User: The target is an acylphosphatase from Planctomycetota. Where does the antibody Fv sit on it?

Target sequence: MQINNLYTINATFSGLVQGVGFRQSVLQIAQHFELKGRVKNLENGTVELIAEGYREKVDSFLKMVQNRFHNNITQLQVNVISSLGYVDYKIEY

Starting Fv: VH: QVQLQQSGPGLVKPSQTLSLTCTVAGGSVDFVYYNWSWIRQPAGKGLEWIGRIFDSEASDYNPSLKSRVTISVDTSKNQFSLRLSSVTAEDTAVYYCARKNVINTDPYSGRDVWGKGTTVTVSS VL: AIRMTQSPSSLSASVGDRVTITCQASQDIRKSLNWYQQKPGKAPKLLIYVASKLQTGVPSRFSGSGFGTDFTFTISSLQPEDIATYYCQQIYSLPFTFGQGTKLEIK

Structure prediction before any mutation:
Amino acid sequence: MQINNLYTINATFSGLVQGVGFRQSVLQIAQHFELKGRVKNLENGTVELIAEGYREKVDSFLKMVQNRFHNNITQLQVNVISSLGYVDYKIEY
Amino acid sequence: QVQLQQSGPGLVKPSQTLSLTCTVAGGSVDFVYYNWSWIRQPAGKGLEWIGRIFDSEASDYNPSLKSRVTISVDTSKNQFSLRLSSVTAEDTAVYYCARKNVINTDPYSGRDVWGKGTTVTVSS
Amino acid sequence: AIRMTQSPSSLSASVGDRVTITCQASQDIRKSLNWYQQKPGKAPKLLIYVASKLQTGVPSRFSGSGFGTDFTFTISSLQPEDIATYYCQQIYSLPFTFGQGTKLEIK
Repeated sequence: MQINNLYTINATFSGLVQGVGFRQSVLQIAQHFELKGRVKNLENGTVELIAEGYREKVDSFLKMVQNRFHNNITQLQVNVISSLGYVDYKIEY
Repeated sequence: QVQLQQSGPGLVKPSQTLSLTCTVAGGSVDFVYYNWSWIRQPAGKGLEWIGRIFDSEASDYNPSLKSRVTISVDTSKNQFSLRLSSVTAEDTAVYYCARKNVINTDPYSGRDVWGKGTTVTVSS
Repeated sequence: AIRMTQSPSSLSASVGDRVTITCQASQDIRKSLNWYQQKPGKAPKLLIYVASKLQTGVPSRFSGSGFGTDFTFTISSLQPEDIATYYCQQIYSLPFTFGQGTKLEIK
């Protein structure tokens, strides 16, 4: 029942987002909001993340990531996707 | 359909502060998937990006204007605003506000929404 | 700041002509480039983003291409309503900068 209300996003961040502690900060913020998913660097220089949880917590997570890295982020693209059933939040390499 | 309604004075004296407001109709200024921008265009010339503000109120400014510009959000009035201090004749331009939507479930994903522009003249 | 140089500054073409406008960035911006159309007295309108993706509702006669520093905007068959000034904009690094514009007129 509770799992069926999960909100899941795939977000891609462009800009000066690799090599600046972005993924570690995403992990810490996602854990604070008790979100599930993962974050990884892409070969094209972007950072991609998946975040899953209650909508208000996912939105608060995105707000905090954008606040911390606003000067680094040039573009953000977000896709709403089906739940993927993550059990924790992790950095993927 | 979201519309951006611009307001503010069309004439400002040199050394004063230019203050412009953009009111969001048909949507919310307080939404994590939008960011809000100001752009200006001197008559017969090109476009200059002034800055942007996020839902979080974090802002980024063009370095050429950074010491004189502030962009702010007033969620109670569903508005975002531009203040540009110490204006000169070089600040005479049409000023535009704009919204960027980054979420794909909106039919306007990837689309800018622009205000109609406010012509501002800096003159004695 | 990344400088964006458009060519030509102006051009005249006939209805039905293929029109090409170029934009050169002062450094590698990958595909982080937008194209805008601005008609007299109106706000700019986004036509193309990510160098080549057509914004919803934009006619298919408009297209864009490029990667890195050299970008091309094309109107495959010019229509009377395409009279406008066209701008490229890089969104690769702050501050986001525009080209100086290309004024398109119909002969």

Reply: The site spans a helical face, including D59, K63, Q66 and H70, and the neighboring strand around T74 to V78. Binder residues carry HC for the heavy chain or LC for the light chain, while unprefixed residues are the target's. Numbering is sequential along each chain. All structures and changes in binding here are predictions, not measurements.

User: What does the candidate with HC N104D do?

Reply: HC N104, in CDR-H3, pairs its backbone with that of V78 and hydrogen-bonds to N79. The mutation is predicted to be severely damaging, and no reliable binding mode emerges. Aspartate adds a charge and cannot donate a side-chain hydrogen bond, which may suit this strand edge poorly. The starting design remains the incumbent, the best so far and the base for each candidate.

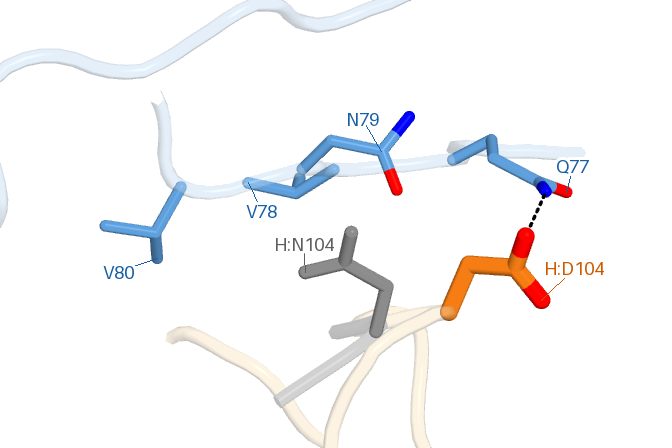
HC N104D is shown near V78 and N79, with the old side chain gray, the new one orange and target residues blue. Here and below, any dashes link polar atoms that lie close in one sampled model; the text follows the consensus of the predictions, so the two can differ.

User: What about HC A58R with HC D60N?

Reply: In CDR-H2, HC A58 rests against N67 and H70, while HC D60 hydrogen-bonds to H70 and N71. The pair is computed to be highly unfavorable and is dropped. The Fv's placement becomes uncertain. Arginine may crowd the helix, but this candidate cannot separate the two effects.

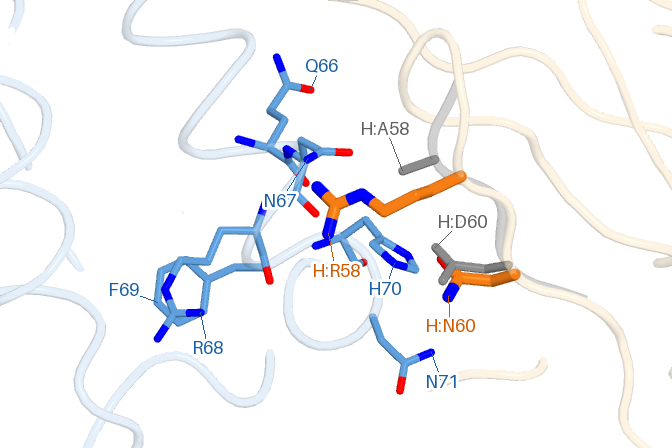
HC A58R and HC D60N are overlaid on the earlier pose near N67, H70 and N71.

User: And HC Y33R with HC I103Y?

Reply: HC Y33, in CDR-H1, hydrogen-bonds to Y7 and D59 and lies against L62 and V78. HC I103, in CDR-H3, also meets V78. Together the mutations are predicted to impair binding greatly, so the incumbent stays. No dependable complex emerges. A charge beside nonpolar residues, extra bulk at the strand, or both could be responsible.

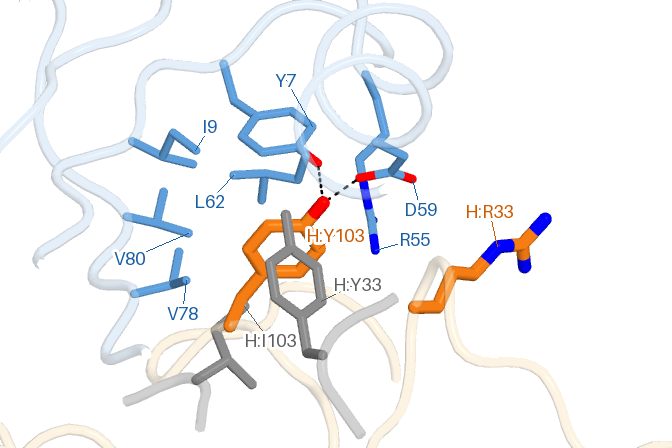
HC Y33R and HC I103Y appear with Y7, D59, L62 and V78.

User: How does LC L94F fare?

Reply: LC L94, in CDR-L3, leans on N71. Phenylalanine is predicted to improve binding, and this candidate becomes the incumbent. The ring reaches T74 as well as N71, so it probably covers this patch more fully. Elsewhere, HC D55 gains a hydrogen bond to N67, HC S56 loses contact with K63 and N67, and HC N104 loses its bond to N79.

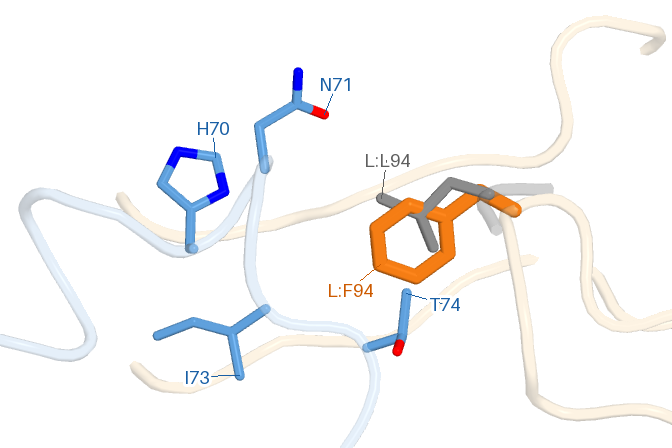
LC L94F is shown beside N71 and T74.

User: What happens with HC I103F?

Reply: HC I103 only grazes V78 in the incumbent. The mutation is predicted to diminish binding sharply and is not kept. There is no trustworthy pose to inspect, but a ring might disturb the neighboring CDR-H3 residues that pair with the target's backbone.

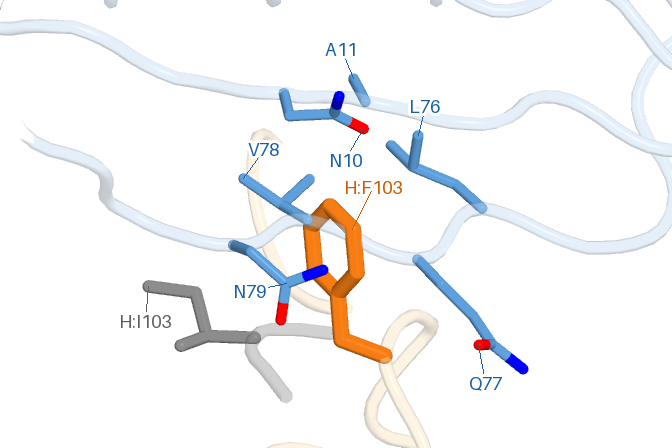
HC I103F is overlaid on the earlier pose near L76, Q77 and V78.

User: What about HC A58S with HC V102A?

Reply: HC A58 contacts N67 and H70. HC V102 sits against L76 and shares a backbone hydrogen bond with V78. This candidate is computed to be strongly unfavorable, leaving the incumbent in place. Its binding mode is unresolved. Trimming valine could cost nonpolar contact, and serine's hydroxyl could fit poorly, but neither effect is isolated.

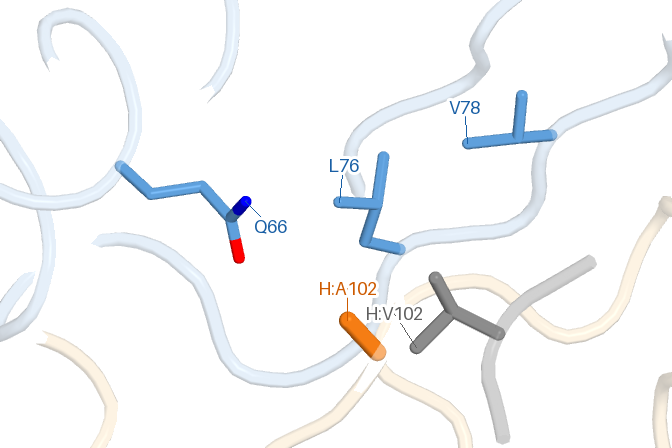
HC V102A is overlaid on the earlier pose near Q66, L76 and V78.

User: And HC I103T?

Reply: The isoleucine makes just that glancing contact with V78. Threonine is predicted to be very damaging and is discarded. It does settle against V78, but the Fv shifts, and HC V32 loses its contacts with L62 and K63 and its backbone hydrogen bond to Q66. Since larger and smaller replacements both fare badly, isoleucine's shape may help position the loop.

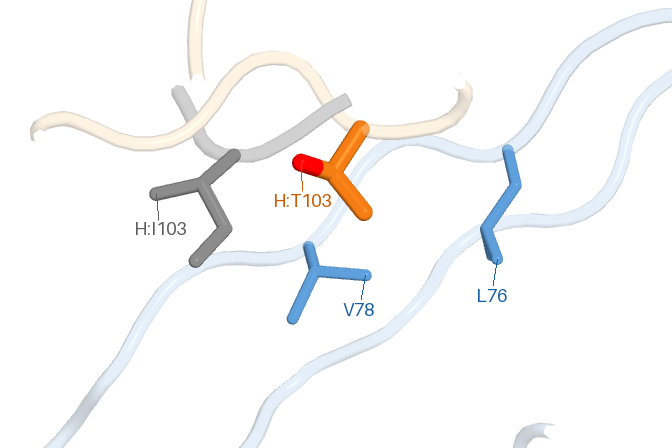
HC I103T appears with L76 and V78.

User: What does HC A58Q do?

Reply: The alanine's methyl group lies against N67 and H70. Glutamine is predicted to impair binding severely, so alanine stays. The Fv cannot be placed with confidence. Limited room for anything larger or more polar would fit this result and the earlier arginine and serine candidates, though those carried second mutations.

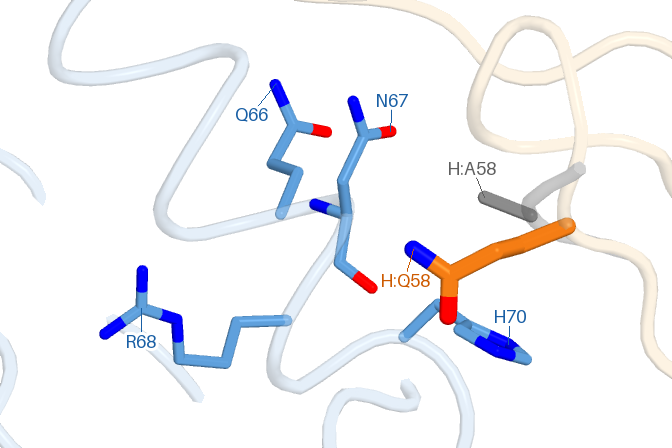
HC A58Q is overlaid on the earlier pose near N67 and H70.

User: How about LC S32Y?

Reply: LC S32, in CDR-L1, hydrogen-bonds to Q75. The mutation is computed to be unfavorable, and the incumbent stands. Tyrosine hydrogen-bonds to S14 instead and lies against S14 and Q75, while HC A58 loses contact with N67. The new interactions apparently do not repay those given up.

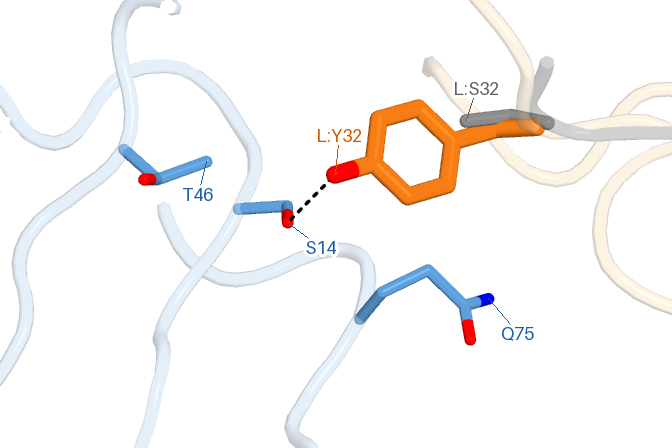
LC S32Y is shown with S14, T46 and Q75.

User: What about HC D55H with LC I91L?

Reply: HC D55, in CDR-H2, hydrogen-bonds to N67, and LC I91, in CDR-L3, touches Q75. Binding is predicted to diminish greatly, so neither mutation is kept. No reliable arrangement emerges. Histidine may disrupt the hydrogen bond, or leucine's different branching may fit poorly, but the cause stays open.

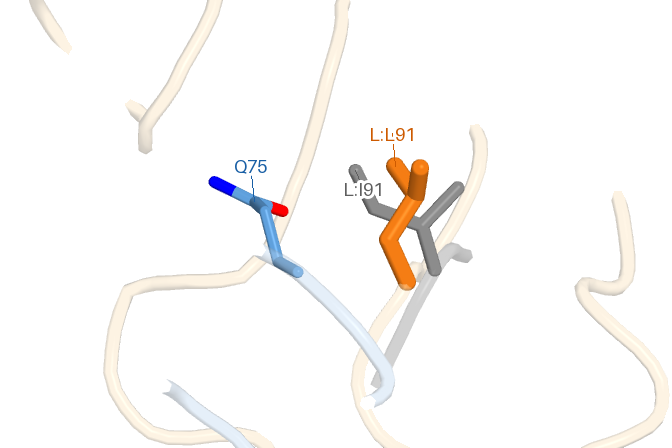
LC I91L is shown beside Q75.

User: And HC N35Y?

Reply: HC N35, in CDR-H1, has no consistent contact with the target. Tyrosine is predicted to boost binding and joins LC L94F in the incumbent. It lies against Q66 and hydrogen-bonds to it, while the backbone of LC I91 gains a bond to Q75. The longer side chain likely bridges a gap that asparagine cannot span.

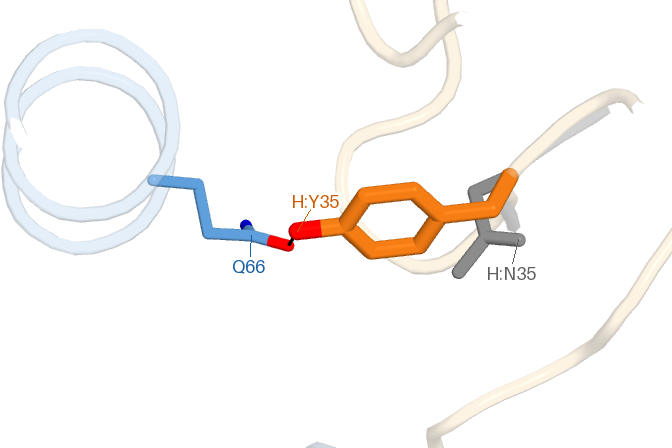
HC N35Y is shown beside Q66.

User: How does LC S93R fare?

Reply: LC S93, in CDR-L3, just brushes T74. Arginine is predicted to be tolerated, with binding essentially unchanged, and is not carried forward. It reaches L16, and HC D30 gains a salt bridge with K63, but LC I91 loses its backbone bond to Q75. These changes may roughly cancel.

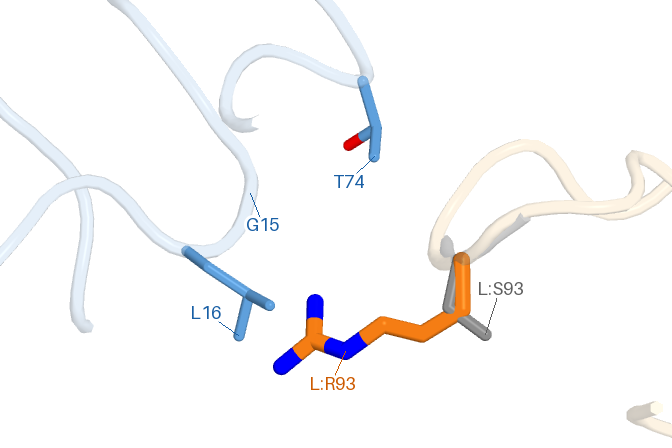
LC S93R appears with G15, L16 and T74.

User: What happens with HC E57D and HC D60N?

Reply: In CDR-H2, HC E57 skims H70, while HC D60 rests on H70 and hydrogen-bonds to it and N71. The pair is predicted to be advantageous, and both enter the incumbent. HC D57 still hardly meets H70. HC N60 bonds to the backbone of H70 and to N71. HC D30 gains the K63 salt bridge, and LC F94 loses contact with N71.

Asparagine can donate a hydrogen bond to a backbone carbonyl, which might help, but neither mutation can be credited alone. The result also points toward HC A58R as the problem in the earlier pairing with HC D60N.

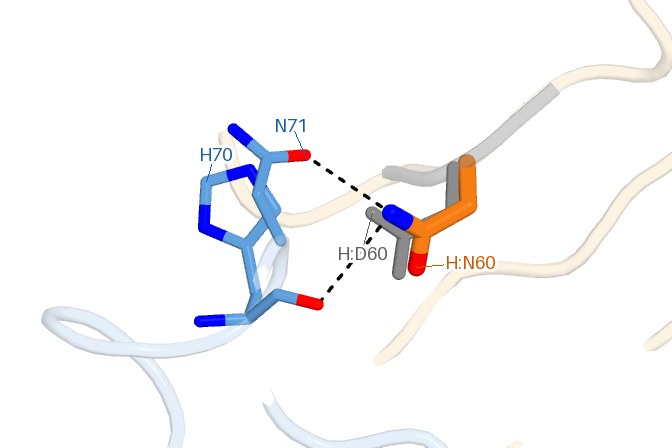
HC D60N is shown with H70 and N71.

User: What about HC F54P with LC S93G?

Reply: HC F54, in CDR-H2, lies across K63, Q66 and N67, and LC S93 lightly touches T74. This candidate is computed to be highly unfavorable and is set aside. Proline makes no lasting target contact, while glycine still brushes T74. Losing the ring is a plausible cause, though both mutations also alter backbone flexibility.

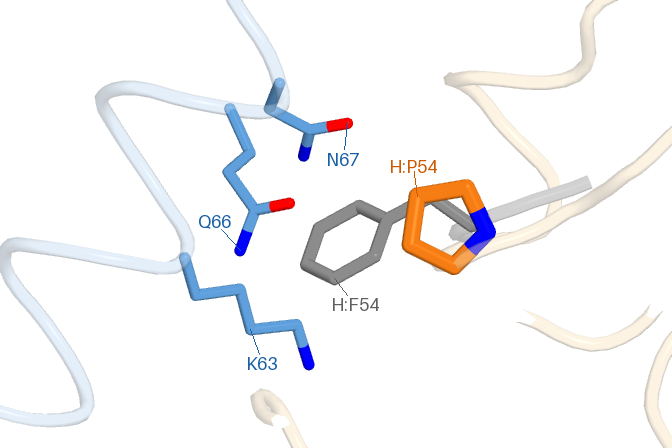
HC F54P appears with K63, Q66 and N67.

User: And HC F54S?

Reply: This replaces the same ring over K63, Q66 and N67, with no accompanying mutation. It is predicted to be severely damaging, and the incumbent holds. Serine has no stable hold on the target, HC D30 loses its salt bridge, and HC V32 loses its L62 contact and backbone bond to Q66. The ring probably both covers the helix and helps seat CDR-H1.

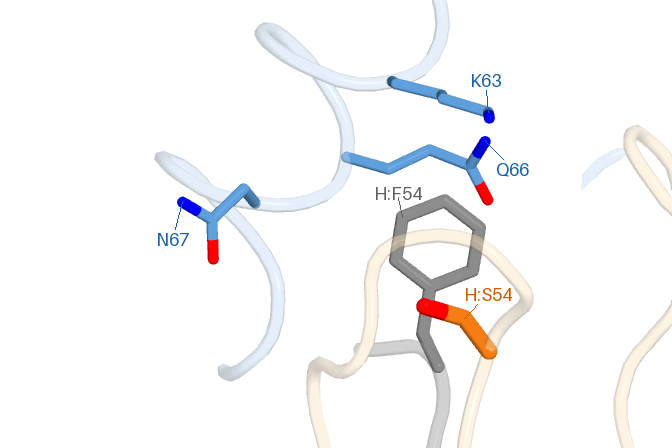
HC F54S appears with K63, Q66 and N67.

User: Which design is best overall?

Reply: The incumbent carries HC N35Y, HC E57D, HC D60N and LC L94F. Together they are predicted to improve binding greatly over the start, with a confidently modelled interface.

Final Fv: VH: QVQLQQSGPGLVKPSQTLSLTCTVAGGSVDFVYYYWSWIRQPAGKGLEWIGRIFDSDASNYNPSLKSRVTISVDTSKNQFSLRLSSVTAEDTAVYYCARKNVINTDPYSGRDVWGKGTTVTVSS VL: AIRMTQSPSSLSASVGDRVTITCQASQDIRKSLNWYQQKPGKAPKLLIYVASKLQTGVPSRFSGSGFGTDFTFTISSLQPEDIATYYCQQIYSFPFTFGQGTKLEIK

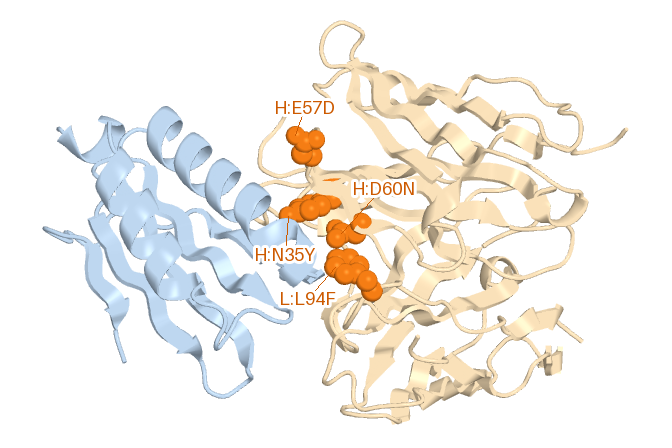
The whole final complex shows the target in pale blue and the binder in pale orange, with side chains that differ from the start as orange spheres.

User: What does this target want from a binder?

Reply: On the helical face, the predictions favor aromatic side chains: HC Y33 at D59 and L62, HC Y35 at Q66, and HC F54 across K63, Q66 and N67. Nonpolar HC V32 and small HC A58 fit alongside. Polar partners surround them, with HC D30 at K63, HC D55 at N67, and HC R52 at the backbone of I73 and T74. HC N60, at H70 and N71, is favored in combination with HC D57.

Along the strand, they favor backbone pairing of HC V102 and HC N104 with V78, isoleucine at HC 103, the rings of LC F94 and LC F96 on T74, and small, polar LC S32 at Q75.

They argue against removing the HC F54 ring, enlarging HC A58 or LC S32, placing an acid at HC 104, or swapping HC I103 for an aromatic or a small polar residue. Added bulk is favored at HC 35 and LC 94, where it reaches nearby surface while the main anchors stay in place.